User: A phenylalanine lies amid the greasy side chains of a helix in my target, a DUF3617 domain-containing protein from Sphingopyxis. How does my 66-residue minibinder meet it?

Target: MEPGIWTSKREVVKILFPEEIAPEYEKQFKALLETDPDPEDCIAPEVAAKPDVKLFDPGHESGCTIGSFKMNGGRISGYLNCKIAGDPNGNLQATIRGTYTRTSMEFDNVVTMQTSQGMVRFRSHETQKWLRGPACSAG

Starting binder: MTDEERDPIFLAAPLVAHYAAFRRPGSKASERLRERIAAELRRLLAETKSPRVKAFLREMIRYLEQ

Predicted complex (target, then binder):
């Protein structure tokens, strides 16, 4: 992958709530998850040279574990399982599927969240694109 | 549980869980998302009457801000 500054954009494609919720909450959920404006983040040379699970790993403090991850041949796939803060019986499961090139990534996240009050499921689509180089720090 | 209690939980829980699942350490995008979610949860906390929902929202905000 190309190192440097990358932009990202996220769109919530579909949401399923276990029950009908007030429209303002559904609208707020989409607004908060969709980026506006497009943020810029650095991908350092060492990360770009060997793209792997580290691009998607939220860190152990998040309560998440990534499994079955593959990133090769222009394809991305992975599975996330997370504990939910404040709900010891709740969990979040997600699949990540998509494609990448030297200058782009494009993938879907299908998220299923189980809580004591019901299940929420949604699909988001994320596009990341190389914007410019060189010299960036991940810090 | 009433709609007034259920709807804030169904907004807050998946937002926080999504942040936790897809955050990237050191990412400005992740930090901006965290801040936006925390701000919305504080708004809901101020509007919500239910002690149960308030306790839930406080716990979620604490998680986001550590």
């Amino acid at each position: 992958m190309e190192p440097g500054i990358w932009t990202s954009k996220r769109e919530v494609v579909k949401i399923l709530f276990p029950e009908e919720i007030a429209p303002e909450y559904e609208k707020q959920f989409k607004a908060l998850l969709e980026t506006d404006p497009d943020p810029e983040d650095c991908i350092a040379p060492e990360v770009a040279a060997k793209p792997d699970v580290k691009l998607f790993d939220p860190g152990h403090e998040s309560g998440c574990t990534i499994g079955s991850f593959k990133m090769n041949g222009g394809r991305i796939s992975g599975y996330l399982n997370c504990k939910i803060a404040g709900d010891p019986n709740g969990n979040l499961q997600a699949t990540i599927r998509g494609t990448y090139t030297r200058t782009s990534m494009e993938f879907d996240n299908v998220v299923t969240m189980q809580t004591s009050q019901g299940m929420v499921r949604f699909r988001s689509h994320e596009t990341q694109k190389w914007l410019r180089g060189p010299a960036c720090s991940a810090g | 549980m009433t709609d007034e209690e259920r709807d804030p939980i169904f907004l807050a829980a998946p937002l926080v869980a999504h942040y936790a699942a897809f955050r990237r350490p050191g990412s400005k995008a992740s930090e901006r998302l965290r801040e936006r979610i925390a701000a919305e949860l504080r708004r809901l906390l101020a509007e919500t009457k239910s002690p149960r929902v308030k306790a839930f929202l406080r716990e979620m905000i604490r998680y986001l801000e550590q």

Reply: That is target Phe29, covered by Leu11, Pro14 and Leu15 of the binder's first helix. Further along, binder His18 and Phe22 rest on the target's strands, and the following loop pairs Arg23 and Arg24 with target Glu61 and Asp41. All structures and binding changes here are computed predictions, not observations.

User: Is the first step, D7S/L15V, tolerated without loss of affinity?

Reply: Yes, predicted affinity is about unchanged. In helix 1, Ser7 keeps target Tyr25 but loses Ile21 and a hydrogen bond to the Ala22 backbone. The smaller Val15 still reaches target Phe29, Leu32 and Leu33. Only improvements carry forward, so the start remains the working design.

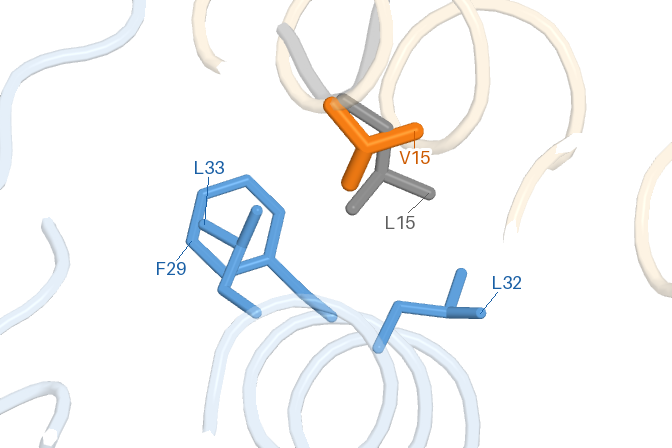
L15V, with the old side chain gray, the new one orange, and target Phe29, Leu32 and Leu33 blue. The close-ups each come from a single predicted structure, whose polar contacts are dashed; the description keeps to bonds found in a majority of the models.

User: What does F10Y/E40R do to affinity?

Reply: It leaves predicted affinity about level. Tyr10 retains the ring's packing against target Phe17, Pro18 and Ile21, though not Gln117. In helix 2, Arg40 hydrogen-bonds to target Gln28 and touches Leu32 as glutamate did, suggesting that charge matters little there.

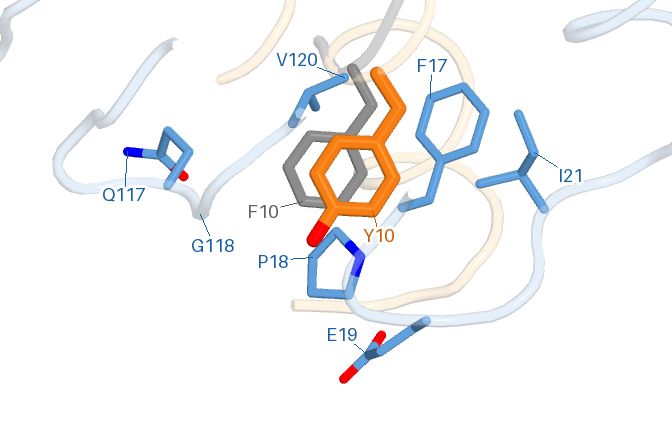
F10Y beside target Phe17, Pro18, Ile21 and Gln117.

User: How does D7L fare against the working design?

Reply: About equally, by prediction. Leu7 still lies against target Ile21 and Tyr25, but its side chain cannot hydrogen-bond to Ala22, so that bond appears dispensable.

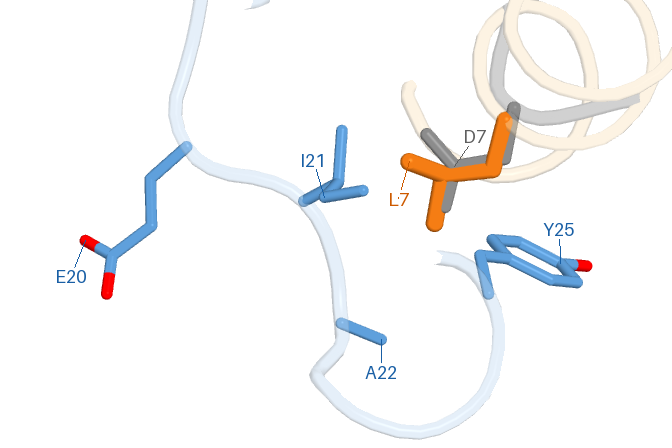
D7L near target Ile21, Ala22 and Tyr25.

User: Is R32I/E59R predicted to be an improvement?

Reply: No, it is a large step backward, with no reliable bound structure. Binder Arg32 in helix 2 and Glu59 in helix 3 only grazed target Pro39 and Gly86, so the contacts don't explain the drop.

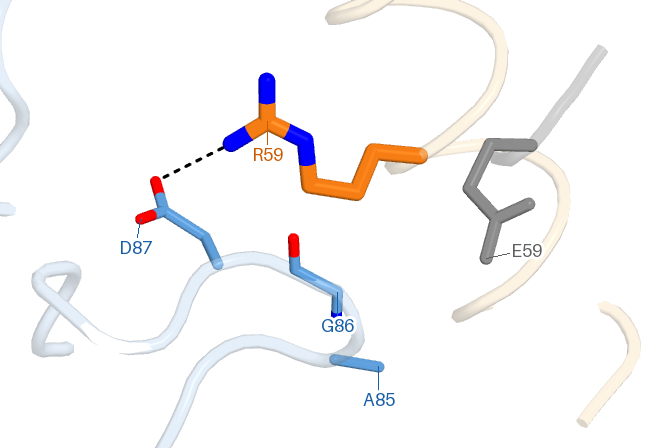
E59R near target Ala85, Gly86 and Asp87.

User: Is A29Y/E40Y tolerated?

Reply: Yes, with modelled affinity much the same. In helix 2, Tyr29 gains a hydrogen bond to target Arg10 but loses the backbone bond to Asp41. Tyr40 keeps its packing against target Gln28 and Leu32 without the hydrogen bond. Gains and losses may cancel.

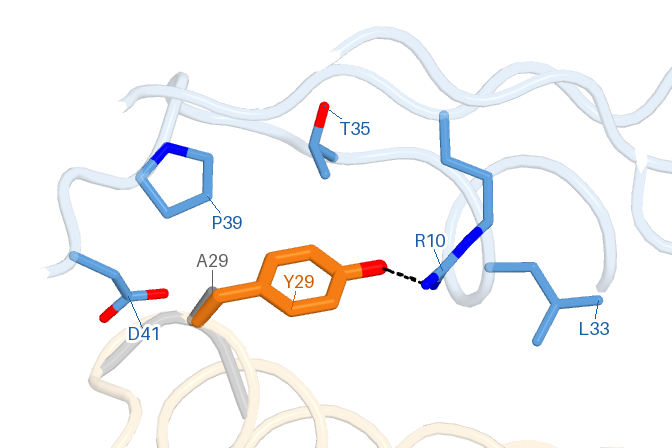
A29Y among target Arg10, Thr35, Pro39 and Asp41.

User: What does L15F/I37R do to binding?

Reply: It sharply reduces predicted binding, and the binder finds no dependable placement. Phenylalanine may crowd the space Leu15 filled against target Phe29, Leu32 and Leu33. Binder Ile37 had no lasting target contact, so arginine there might instead disturb the binder's fold.

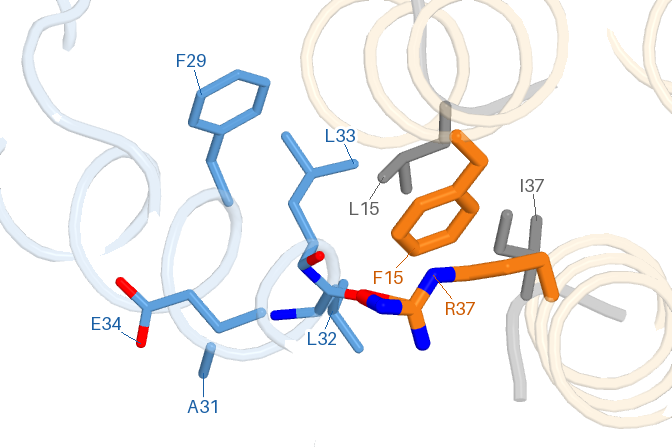
L15F/I37R with target Phe29, Leu32 and Leu33.

User: How does D7S/L11F fare?

Reply: It fares better in the prediction and becomes the working design. Phe11 keeps leucine's contacts with target Tyr25, Gln28 and Phe29 and adds Leu32, plausibly because a broad ring covers more of this greasy helix face. Ser7 loses target Ile21 but here retains the bond to Ala22. Elsewhere, binder Arg32 gains a bond to the backbone of target Asp38. Neither edit is tested alone, so they share the credit.

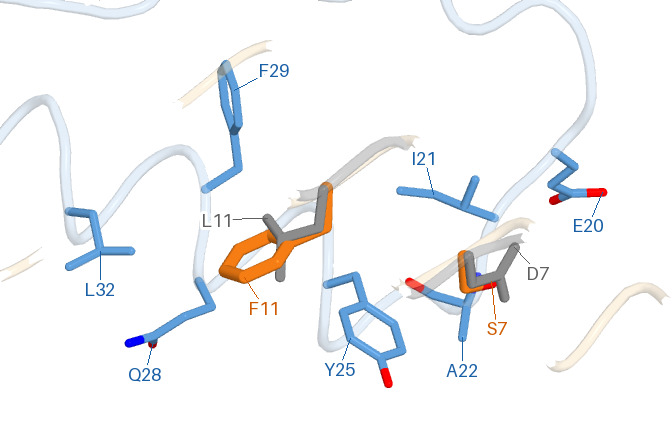
D7S/L11F against target Ala22, Tyr25, Gln28, Phe29 and Leu32.

User: Does A17L/E59K improve on that?

Reply: No, it is predicted to be far worse, with no trustworthy pose. Ala17, in helix 1, sat against target Leu92 and Met113, where leucine may not fit. Binder Glu59 touched target Gly86, and both steps that make it positive fare badly, so the charge reversal is also suspect.

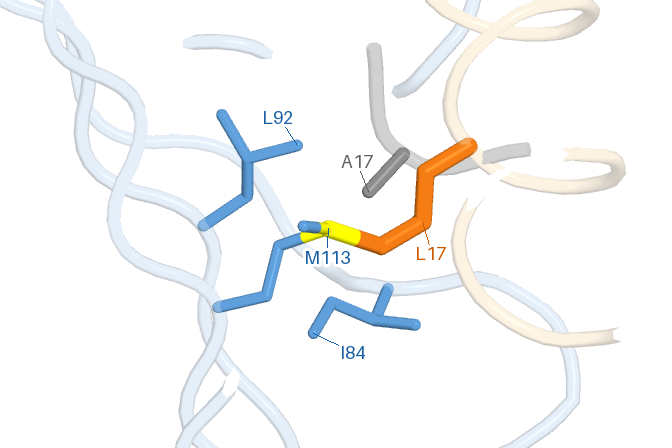
A17L facing target Ile84, Leu92 and Met113.

User: Can L15K/E40N be made without losing affinity?

Reply: No, predicted affinity falls. Lys15 holds target Phe29 and Leu32 but loses Leu33, while the shorter Asn40 leaves target Gln28 and scarcely reaches Leu32. The binder shifts, and its Arg6 loses a salt bridge to target Glu19. A charge probably sits poorly on the nonpolar patch.

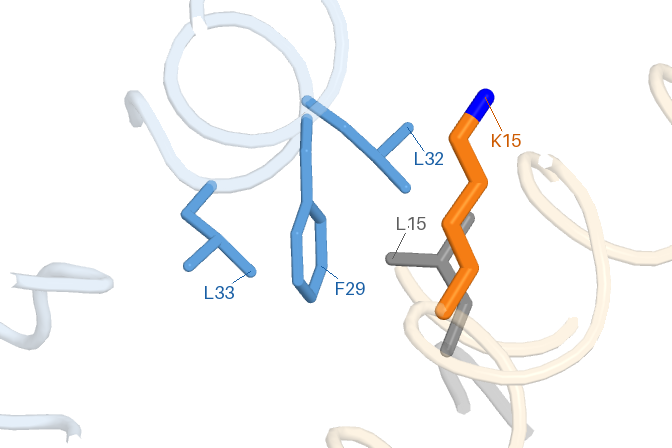
L15K against target Phe29, Leu32 and Leu33.

User: What does R23S/S27H do to affinity?

Reply: It reduces computed affinity. In the binder's loop, Arg23 made a salt bridge to target Glu61 and a hydrogen bond to the Pro58 backbone, and the short serine makes neither. His27 merely leans on target Asp41, where serine hydrogen-bonded. Losing these polar anchors likely loosens the loop.

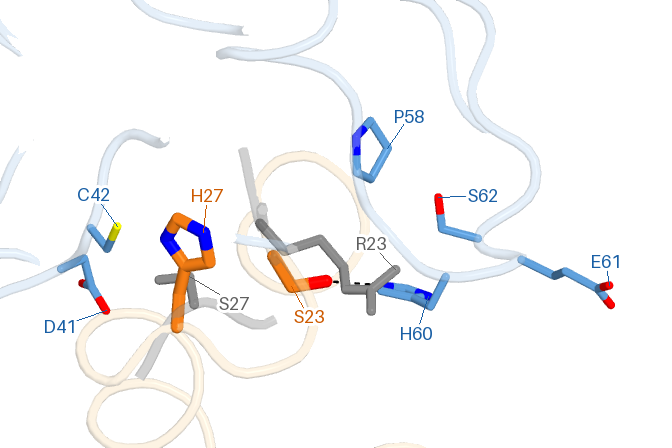
R23S/S27H near target Asp41, Pro58 and Glu61.

User: How does F22I/R23E compare with the working design?

Reply: It is predicted to fare worse. Phe22, at the end of helix 1, spanned target Leu80, Ala94, Ile96, Asn109 and Val111, whereas isoleucine reaches only Asn109. Glu23 trades target Pro58 and Glu61 for a salt bridge to Arg10, apparently too little compensation.

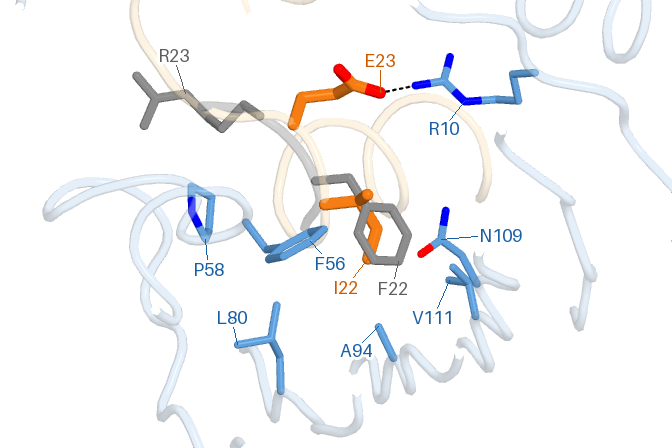
F22I/R23E with target Arg10, Pro58, Leu80, Asn109 and Val111.

User: Is H18Y/M60R an improvement?

Reply: Yes, a predicted improvement, and both edits join the working design. Tyr18 keeps histidine's packing against target Arg10, Leu33 and Phe122 and adds a hydrogen bond to Arg10. In helix 3, Arg60 bonds to the backbone of target Ala85, which methionine only rested against. Either new bond could account for the gain.

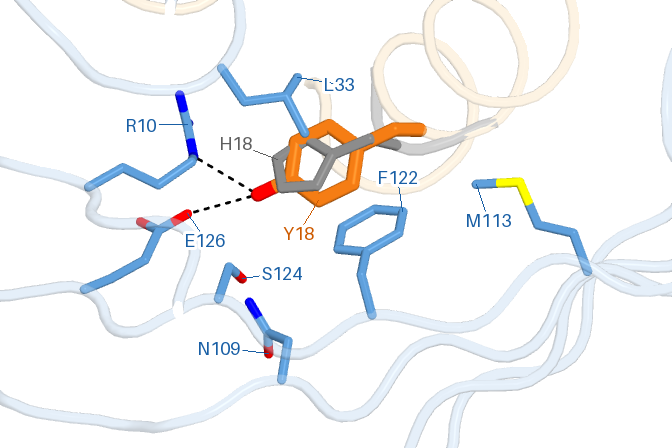
H18Y among target Arg10, Leu33 and Phe122.

User: Is A13T tolerated?

Reply: Yes, and predicted affinity even improves, so it carries forward. In the working design, Ala13 of helix 1 had no consistent target contact. Threonine, with its added methyl and hydroxyl, touches target Thr115 and hydrogen-bonds to Gln117, seemingly filling a small polar gap. Binder Ile9 and Phe10 also gain contacts nearby.

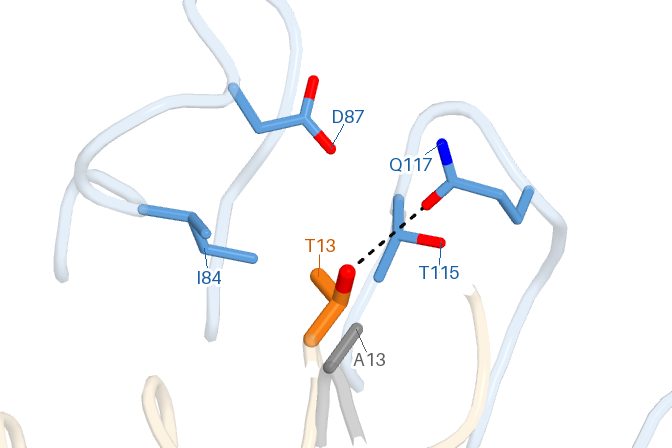
A13T beside target Thr115 and Gln117.

User: What does L15S/A17T do to binding?

Reply: It greatly weakens expected binding, leaving no credible pose. Leu15 covered target Phe29 and Leu32, which a small polar serine probably cannot do. Threonine also adds bulk where Ala17 met target Ile84.

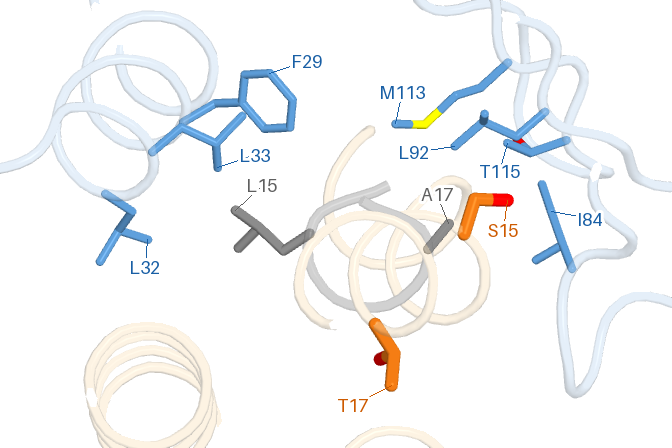
L15S/A17T laid onto the earlier design's pose, with target Phe29, Leu32 and Ile84.

User: How does L15I/Y18Q fare?

Reply: Far worse, by prediction. Ile15 keeps target Phe29 and Leu32 and even adds Leu33. Gln18 stays against target Leu33 and Phe122 and picks up Met113, but loses both its packing and its bond to Arg10. Binder Phe10 also loses target Phe17 and Val120. The missing ring is a plausible cause, though isoleucine's branching may contribute.

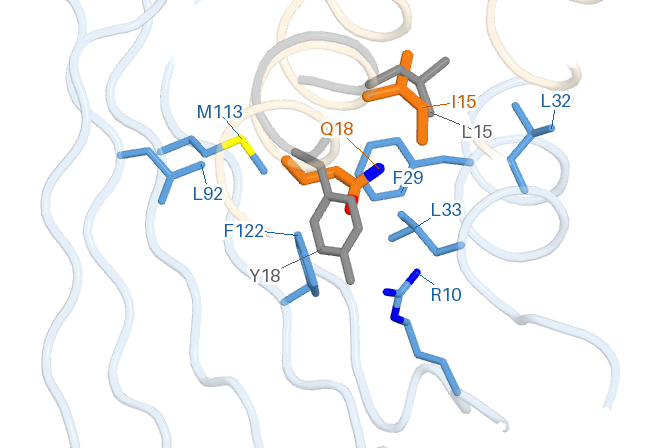
L15I/Y18Q with target Arg10, Phe29, Leu33 and Phe122.

User: Is R6S/A17T expected to beat the working design?

Reply: No, it is a predicted step backward. Early in helix 1, Ser6 gives up arginine's contacts with target Glu20 and Ile21. Thr17 touches target Leu92 and Met113 as well as Ile84, yet binder Thr13 loses its bond to target Gln117. The extra contact may reflect crowding rather than a better fit.

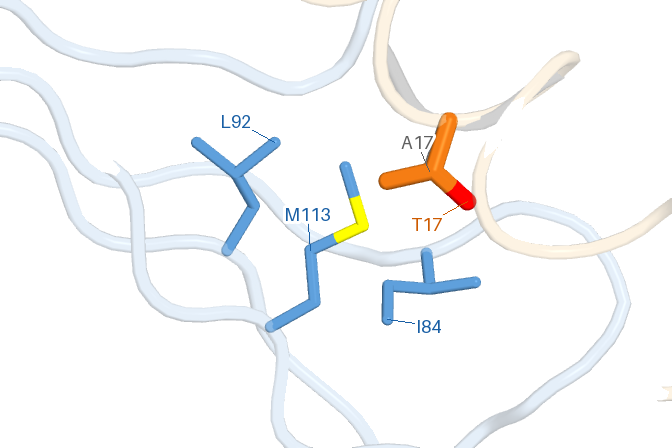
A17T facing target Ile84, Leu92 and Met113.

User: Does affinity hold with R6D/R24F?

Reply: No, much of the predicted affinity is lost, and the binder's placement becomes uncertain. Phenylalanine cannot replace the loop's salt bridge from Arg24 to target Asp41. Asp6 would put a negative charge near target Glu20, where arginine lay, so both edits may clash with acidic surroundings.

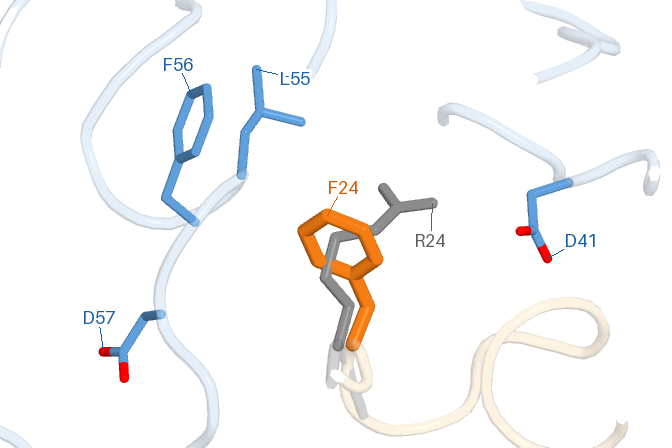
R24F laid onto the earlier design's pose, near target Asp41 and Leu55.

User: What does R6V/L15E do to affinity?

Reply: It lowers modelled affinity steeply, and no convincing complex emerges. Glutamate would bury a charge where Leu15 met target Phe29 and Leu32, which is usually costly. Val6 may also be too short to reach target Glu20 and Ile21.

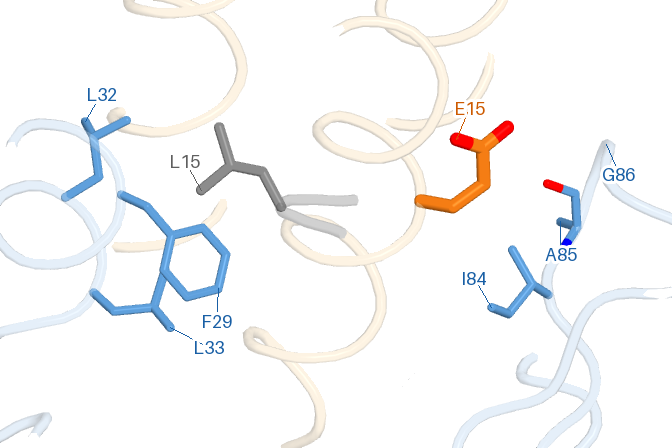
L15E laid onto the earlier design's pose, near target Phe29, Leu32 and Leu33.

User: How does P8V/P14A fare?

Reply: It is predicted to fare better and becomes the working design. Val8 touches target Tyr25 as proline did. Ala14 keeps target Phe29 but loses Met113 and Val120, and binder Thr13 loses its bond to target Gln117. Binder Arg6 and Ser7 pick up target Gln117 and Ile21, respectively, but the contacts don't readily explain the gain. Proline lacks a backbone hydrogen-bond donor, so replacing both may steady helix 1.

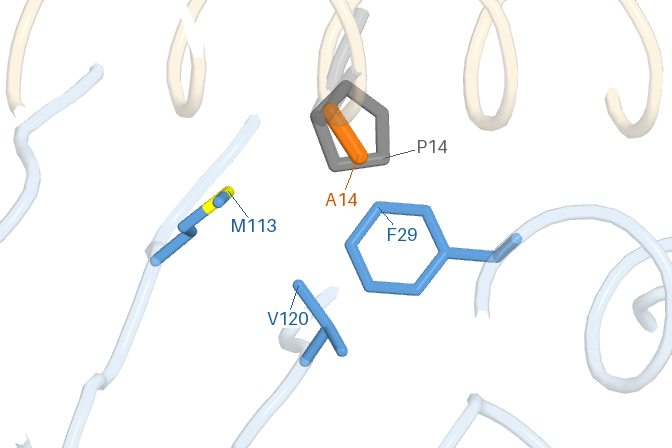
P14A beside target Phe29, Met113 and Val120.

User: Which design is best overall, and what does this target want?

Reply: The best carries D7S/P8V/L11F/A13T/P14A/H18Y/M60R. It is predicted to bind far better than the start, with a confidently modelled interface.

Final binder: MTDEERSVIFFATALVAYYAAFRRPGSKASERLRERIAAELRRLLAETKSPRVKAFLRERIRYLEQ

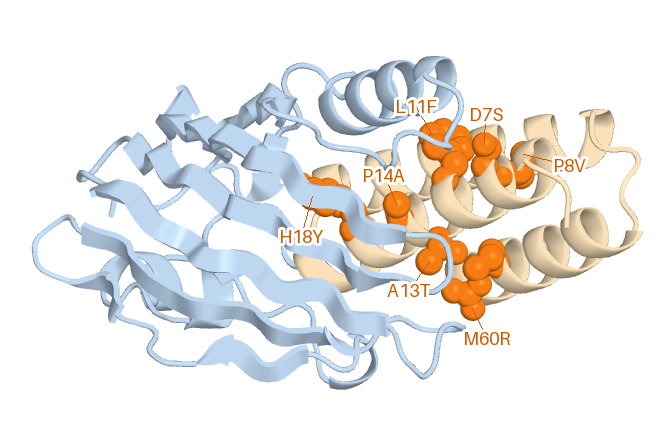
The final complex, with the target pale blue, the binder pale orange and side chains that differ from the start as orange spheres.

The predictions favor a largely nonpolar first helix. Binder Phe10 lies against target Phe17 and Ile21, binder Phe11 and Leu15 surround target Phe29, and binder Phe22 spreads over the strands. Between these, they favor small residues, Thr13, Ala14 and Ala17, and the removal of the prolines at 8 and 14.

Polar anchors complete the interface: binder Tyr18 to target Arg10, binder Arg23 to target Glu61, binder Arg24 and Ser27 to target Asp41, and binder Arg60 to the backbone of target Ala85. Binder positions 7 and 40 seem more permissive.

The predictions disfavor charged, polar or aromatic residues at binder position 15, extra bulk at 17, losing the rings at 18 and 22, and removing the loop's arginines. Steps that replace Arg6 or make position 59 positive also fare poorly. All these warnings come from paired edits, so the blame on any single position remains an inference.